Nanobody variants against Corynebacterium glutaredoxin

The target was glutaredoxin from Corynebacterium: MKTVELMVRATCGSCERVAGQIAPVVKRHDARLVLVDVDGDEDLAAEYGDRVPVVVIDGDEFACWEVDNDDLEAELSN

The starting nanobody, numbered sequentially along its chain, was: QLQLVESGGGLVQAGGSLRLSCTASGRLDYVGWFRQGPGKEREFVASIYWSVDYTYYADSVKGRFTISRDNAKNTLYLQMNSLKSEDTAVYYCAKMRVNAPPGLVDQPEGVDVWGKGTRVTVSS

Backbone model:
């Protein structure tokens, strides 16, 4: 089972939209979706804060700002 | 100050169904259900990210239980079908930390607010 982390920030207008976009794909592949507010951790804020939303799959960055659901589907099918 | 009040528990025969409700006094972000069976520790049952309607289930209940929410009533539900004696427990509504460390996601230690609990007894 893969874990899909979506790095988000409270001030990020698109983060909820992207979460809603990817949630059906993540659920369909029986993967785990976790939303991570980067402002809860200084290292996360430094790494991701200017680039949210960021999709990280099993610790590896997959995409930022926008996500292609076909690409996500292919990645979660591996 | 957030308050969670569960209802809907009771006695039900194995194979039966029961629906639990949890009414919240404030905003919900990441919420779910835990349960504590006799002589056991609290364990995760199901969760939902409120705004995106993403649900996640413990393996022991997947396919039998359905978590859902009613935004207008600020209420969380747990529909429990095909109940087994092993499902006998006190069920707790829980507001969970959005930023829980990965090891605490869906763990009791990652819960900010617990409800009072509602008892479900499944007879054979």
């Amino acid at each position: 089972m893969k874990t899909v982390e979506l790095m988000v920030r409270a001030t990020c207008g698109s983060c909820e939209r992207v979460a809603g976009q990817i949630a059906p794909v993540v659920k369909r592949h029986d993967a785990r979706l976790v939303l991570v507010d980067v402002d809860g951790d200084e290292d996360l804020a430094a790494e991701y804060g200017d680039r949210v939303p960021v999709v990280v799959i099993d610790g590896d960055e997959f995409a930022c700002w926008e996500v292609d659901n076909d690409d996500l589907e292919a990645e979660l099918s591996n | 100050q957030l308050q969670l009040v569960e209802s809907g528990g009771g006695l039900v025969q194995a194979g039966g169904s029961l629906r639990l409700s949890c009414t919240a006094s404030g905003r919900l972000d990441y919420v779910g259900w835990f349960r504590q069976g006799p002589g056991k520790e609290r364990e995760f049952v199901a969760s939902i990210y409120w705004s995106v309607d993403y649900t996640y289930y413990a393996d022991s209940v997947k396919g039998r239980f359905t978590i859902s929410r009613d935004n207008a009533k600020n209420t969380l539900y747990l529909q429990m079908n095909s109940l087994k004696s092993e499902d006998t427990a006190v069920y707790y509504c829980a507001k969970m930390r959005v930023n829980a460390p990965p090891g605490l996601v869906d763990q009791p230690e990652g819960v900010d607010v617990w409800g009072k609990g509602t008892r479900v007894t499944v007879s054979s």

Nothing here was measured in an experiment; structures and binding effects alike were computed predictions.

1. The first variant changed Y to E at position 54 of the binder. With this substitution present, the predicted hold on the target loosened greatly. In the starting design, our parent, Y54 lay against target A23, K27 and L33 and hydrogen-bonded to the backbone of A31 and L33. The glutamate variant could not be placed reliably on the target. A short, charged side chain probably made a poor substitute for the ring, and the parent was kept.

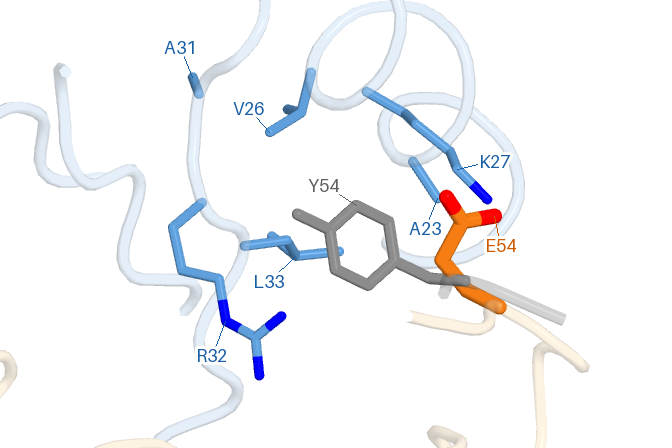
Y to E at position 54 near target A23, K27, A31 and L33, with the old side chain in gray, the new one in orange and target residues in blue. Here and below, any dashes link polar atoms that lie close in one sampled model; the text goes by what most predictions agree on, which may be fewer bonds.

2. Next came Y to Q at position 54. With it applied, predicted binding was much reduced from the parent's. No dependable binding arrangement emerged to compare with tyrosine's packing and backbone bonds. Glutamine is neutral and can form hydrogen bonds, so glutamate's charge was unlikely to have been the whole problem.

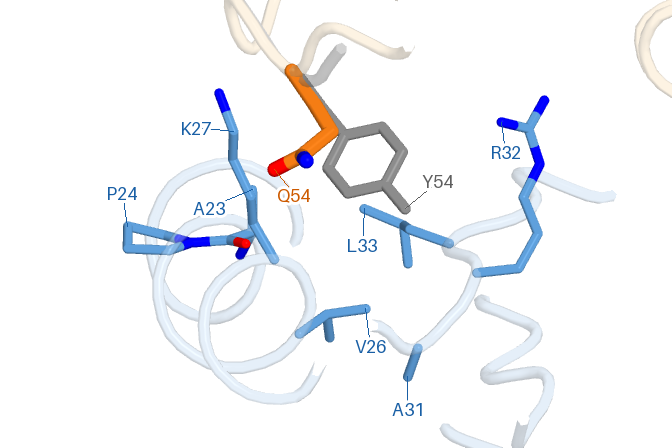
Y to Q at position 54, with target A23, K27, A31 and L33.

3. We then had Y to Q at position 56, which was computed to bind worse than the parent. Binder Y56 had rested against target M1 and R32, whereas the variant's placement was uncertain. A flat aromatic face suits the long side chains of methionine and arginine, and glutamine presumably offered them less surface.

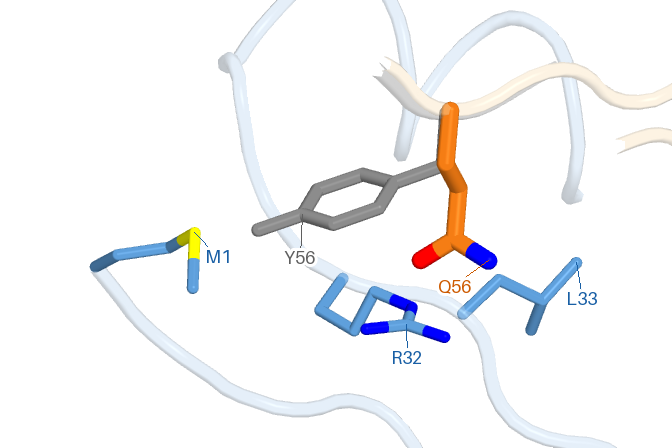
Y to Q at position 56, laid onto the parent's pose, with target M1 and R32.

4. For the variant with Y to R at position 49, predicted affinity fell far below the parent's. Binder Y49 had covered V34 and L35 on a target strand and hydrogen-bonded to the L35 backbone. Arginine yielded no trustworthy model of the complex. It can donate hydrogen bonds, but its charge and flexibility probably suited this nonpolar patch poorly.

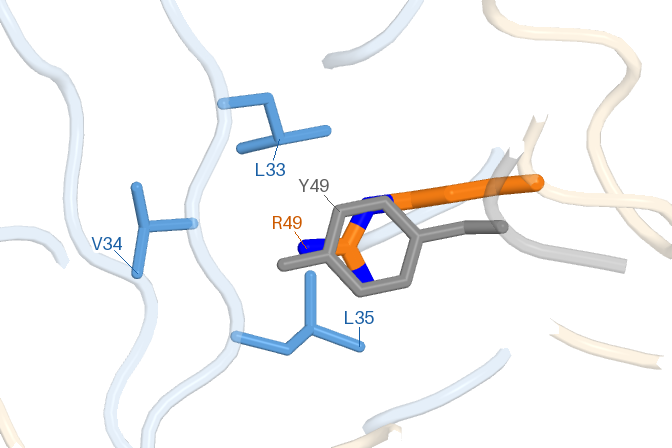
Y to R at position 49, with target L33, V34 and L35.

5. As a result of changing Y to M at position 54, modelled affinity decreased, though less than with glutamate or glutamine. The bound arrangement was again unresolved. Methionine might have retained some of tyrosine's nonpolar packing around target A23 and L33, but it had no hydroxyl to offer the target backbone.

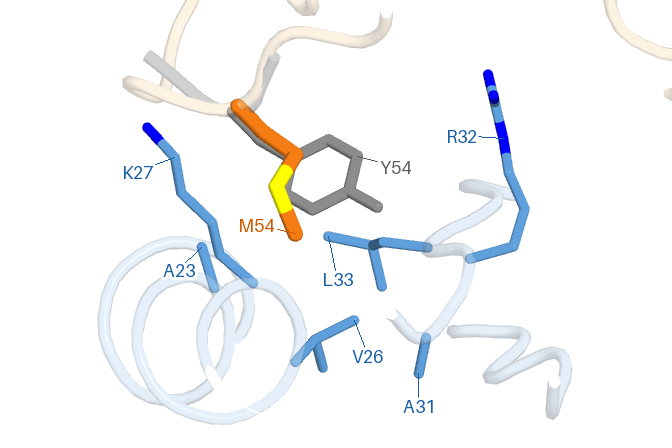
Y to M at position 54, with target A23, K27, A31 and L33.

6. The next substitution was D to W at position 106. When it was present, the binder's computed hold loosened sharply. In the parent, D106 formed a salt bridge with target R32, while the variant had no reliable placement. Tryptophan removed the negative charge and added considerable bulk, and either could have mattered.

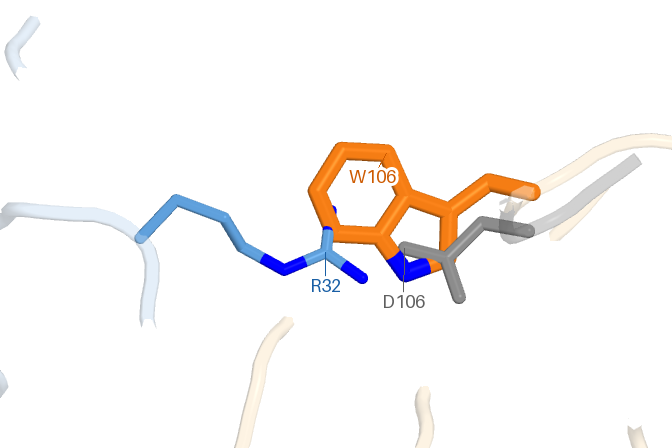
D to W at position 106, laid onto the parent's pose, with target R32.

7. With D to I at position 106 applied, binding was predicted to be reduced. The model was too uncertain to assign new contacts, but isoleucine could not replace the salt bridge to target R32. Since both neutral residues fell short, the charge probably mattered, with tryptophan's size perhaps adding to its larger penalty.

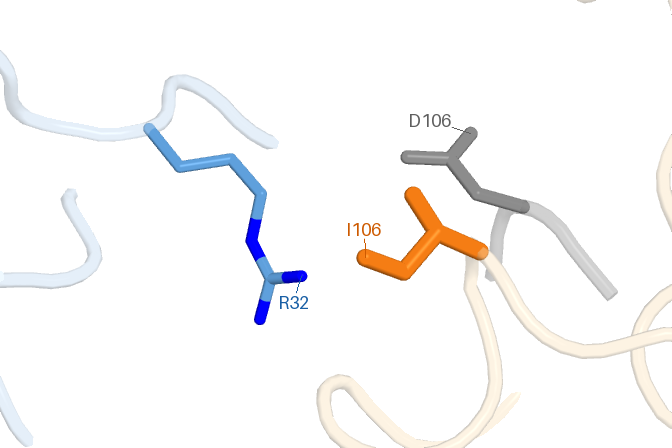
D to I at position 106, with target R32.

8. Set against the parent, Y to W at position 49 came out worse in predicted binding. No convincing complex showed whether tryptophan could cover target V34 and L35 as tyrosine had. The loss was smaller than with arginine, but the larger ring probably could not reproduce both the packing and the backbone hydrogen bond.

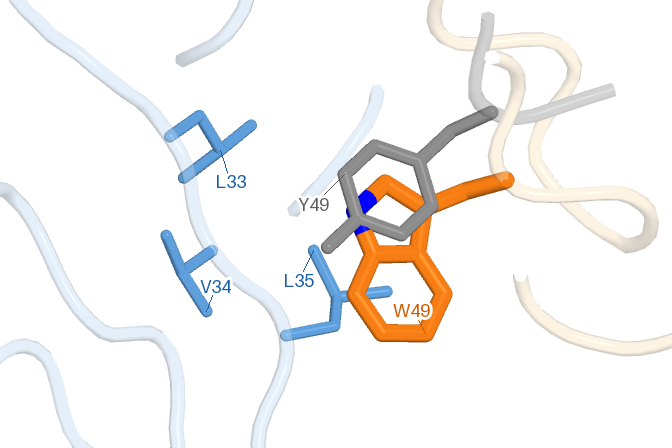
Y to W at position 49, with target L33, V34 and L35.

9. For Y to D at position 56, expected affinity fell relative to the parent. You might have imagined aspartate pairing with target R32, but no well-defined arrangement supported that. As with glutamine, losing the ring that lay on target M1 and R32 was the likely cost. The starting design remained the parent.

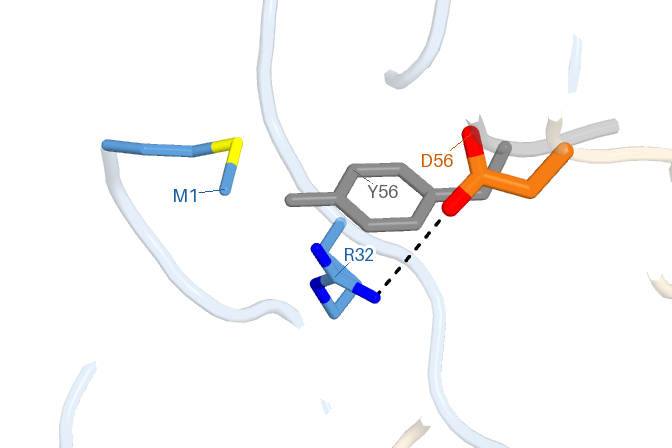
Y to D at position 56, with target M1 and R32.

10. As a result of changing V to L at position 98, predicted affinity increased. Valine had only grazed target L35, whereas L98 formed a backbone-to-backbone hydrogen bond with target D37. That bond did not involve the side chain, so the effect was probably indirect: leucine branches farther from the main chain and may have let the loop settle against the target strand. This variant became the parent.

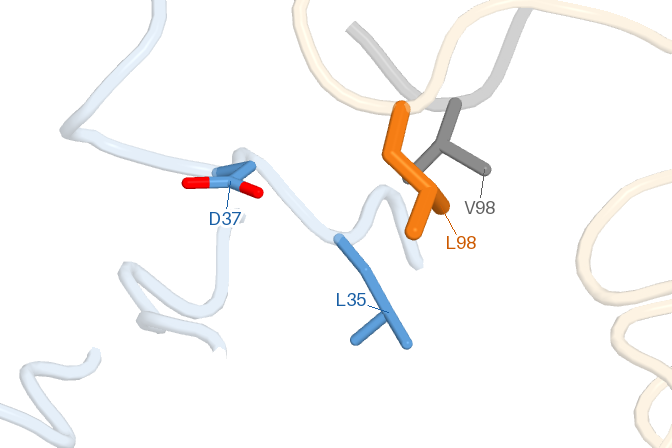
V to L at position 98, with target L35 and D37.

11. D to W at position 106 was then tried on the parent carrying L98. With tryptophan present, the modelled hold loosened greatly. The aspartate that had paired with target R32 was gone, and the binder again lacked a credible placement. L98 apparently could not compensate, and D106 stayed.

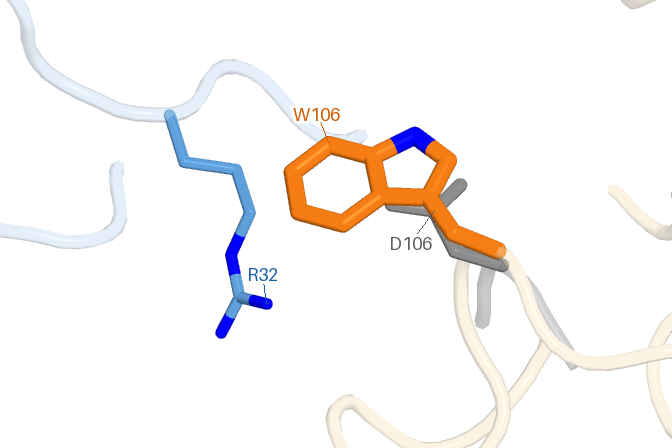
D to W at position 106, with target R32.

12. With Y to F at position 49 applied, computed binding was severely reduced. Tyrosine had packed against target V34 and L35 and bonded to the L35 backbone; the variant's contacts could not be established. Only the hydroxyl had been removed, which suggested that its hydrogen bond was central and that a ring alone was insufficient.

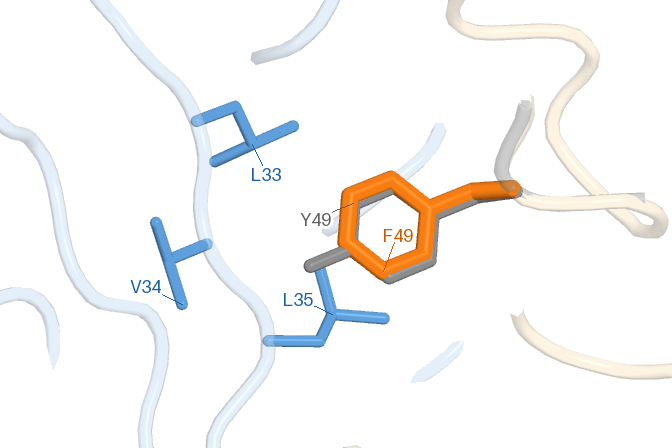
Y to F at position 49, with target L33, V34 and L35.

13. Y to E at position 54 returned, now alongside L98, and its predicted binding was worse than the parent's. E54 formed a salt bridge with target K27 in place of tyrosine's packing and backbone bonds. Elsewhere, binder L98 gained packing against target D37, and binder N99 a hydrogen bond to the backbone of target G40. Binder T55 lost its hydrogen bond to target K27, and binder K62 its salt bridge with target D30. The gains apparently did not repay the losses, so Y54 was kept.

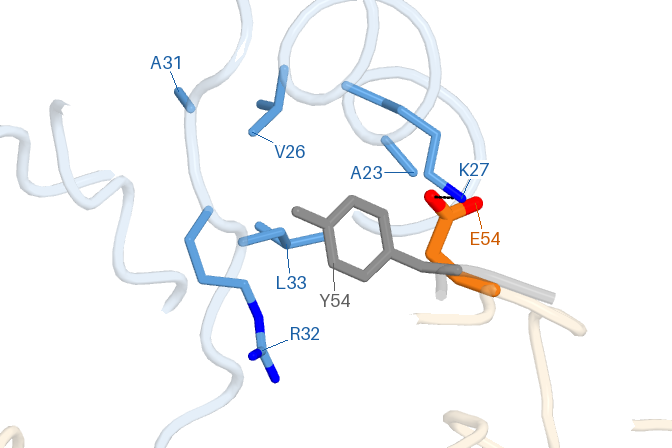
Y to E at position 54, with target A23, K27, A31 and L33.

14. For the variant with V to I at position 52, predicted affinity rose above the parent's. Both residues sat against A19 and G20 on a target helix. Such small residues leave room on a helix face, and isoleucine's extra carbon may have filled it better, although the contact partners were unchanged. I52 joined L98 in the new parent.

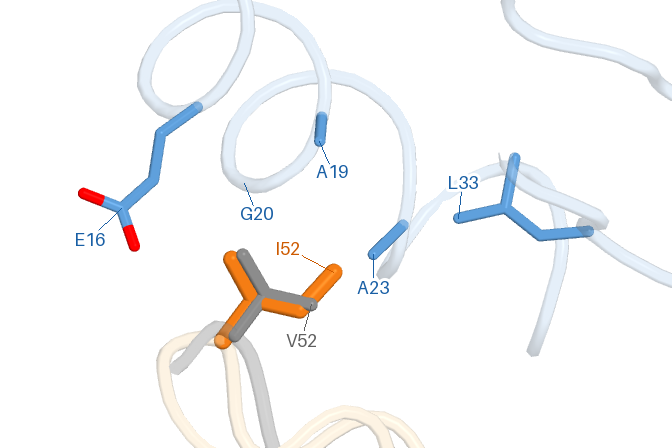
V to I at position 52, with target E16, A19, G20 and A23.

15. As a result of changing G to S at position 103, computed affinity increased. Neither residue touched the target consistently. Binder N99 gained packing against target D37 and lost it against G40, while binder Y30 lost its hydrogen bond to target R32. These contacts did not clearly explain the gain, though serine may have restrained a loop that glycine left flexible. S103 was carried forward.

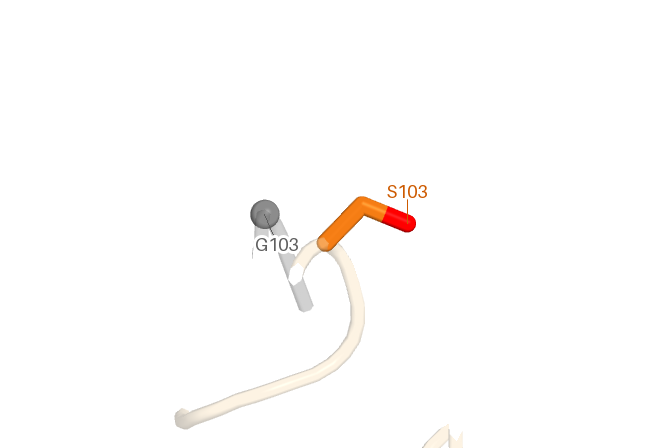
G to S at position 103, with no target residue near enough to be drawn.

16. Then came Y to I at position 56. With isoleucine present, the predicted hold loosened greatly. Tyrosine had packed against target M1 and R32, but I56 made no lasting contact. Binder Y54 also lost its hydrogen bond to the backbone of target L33, while binder N99 gained packing against target G40. Nonpolar character seemed insufficient without the ring's reach and flat face, and the parent was retained.

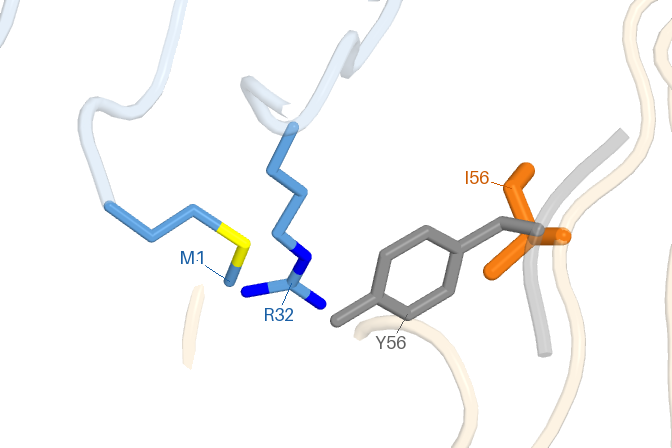
Y to I at position 56, with target M1 and R32.

The best design overall combined V to I at position 52, V to L at position 98 and G to S at position 103. It was predicted to bind far better than the start, with moderate confidence in its modelled interface.

Its sequence was: QLQLVESGGGLVQAGGSLRLSCTASGRLDYVGWFRQGPGKEREFVASIYWSIDYTYYADSVKGRFTISRDNAKNTLYLQMNSLKSEDTAVYYCAKMRLNAPPSLVDQPEGVDVWGKGTRVTVSS

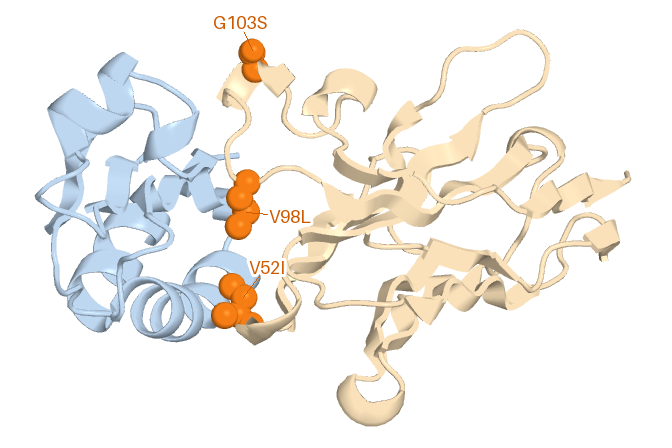
The whole final complex, with the target in pale blue, the binder in pale orange and the side chains that differ from the start as orange spheres.

So what did this target want from a binder? Above all, the predictions favored keeping three tyrosines. Binder Y49 covered target V34 and L35, and binder Y54 covered target A23 and L33, each also hydrogen-bonding to the target backbone. Binder Y56 supplied an aromatic face for target M1 and R32, and that arginine also paired with the negative charge of binder D106.

Around this core, the predictions favored isoleucine at position 52 against the small residues of the target helix, leucine at position 98 with its backbone bonded to target D37, and serine over glycine at position 103. Binder S51, T55 and N99 contacted target E16, K27 and D37, respectively, but were never varied, so their preferences remained unknown.

The predictions argued against replacing the aspartate at position 106 with a large nonpolar residue, or trading the three tyrosines for charged, flexible or aliphatic side chains. At position 49 even other aromatic residues fell short, suggesting a need for ring and hydroxyl together.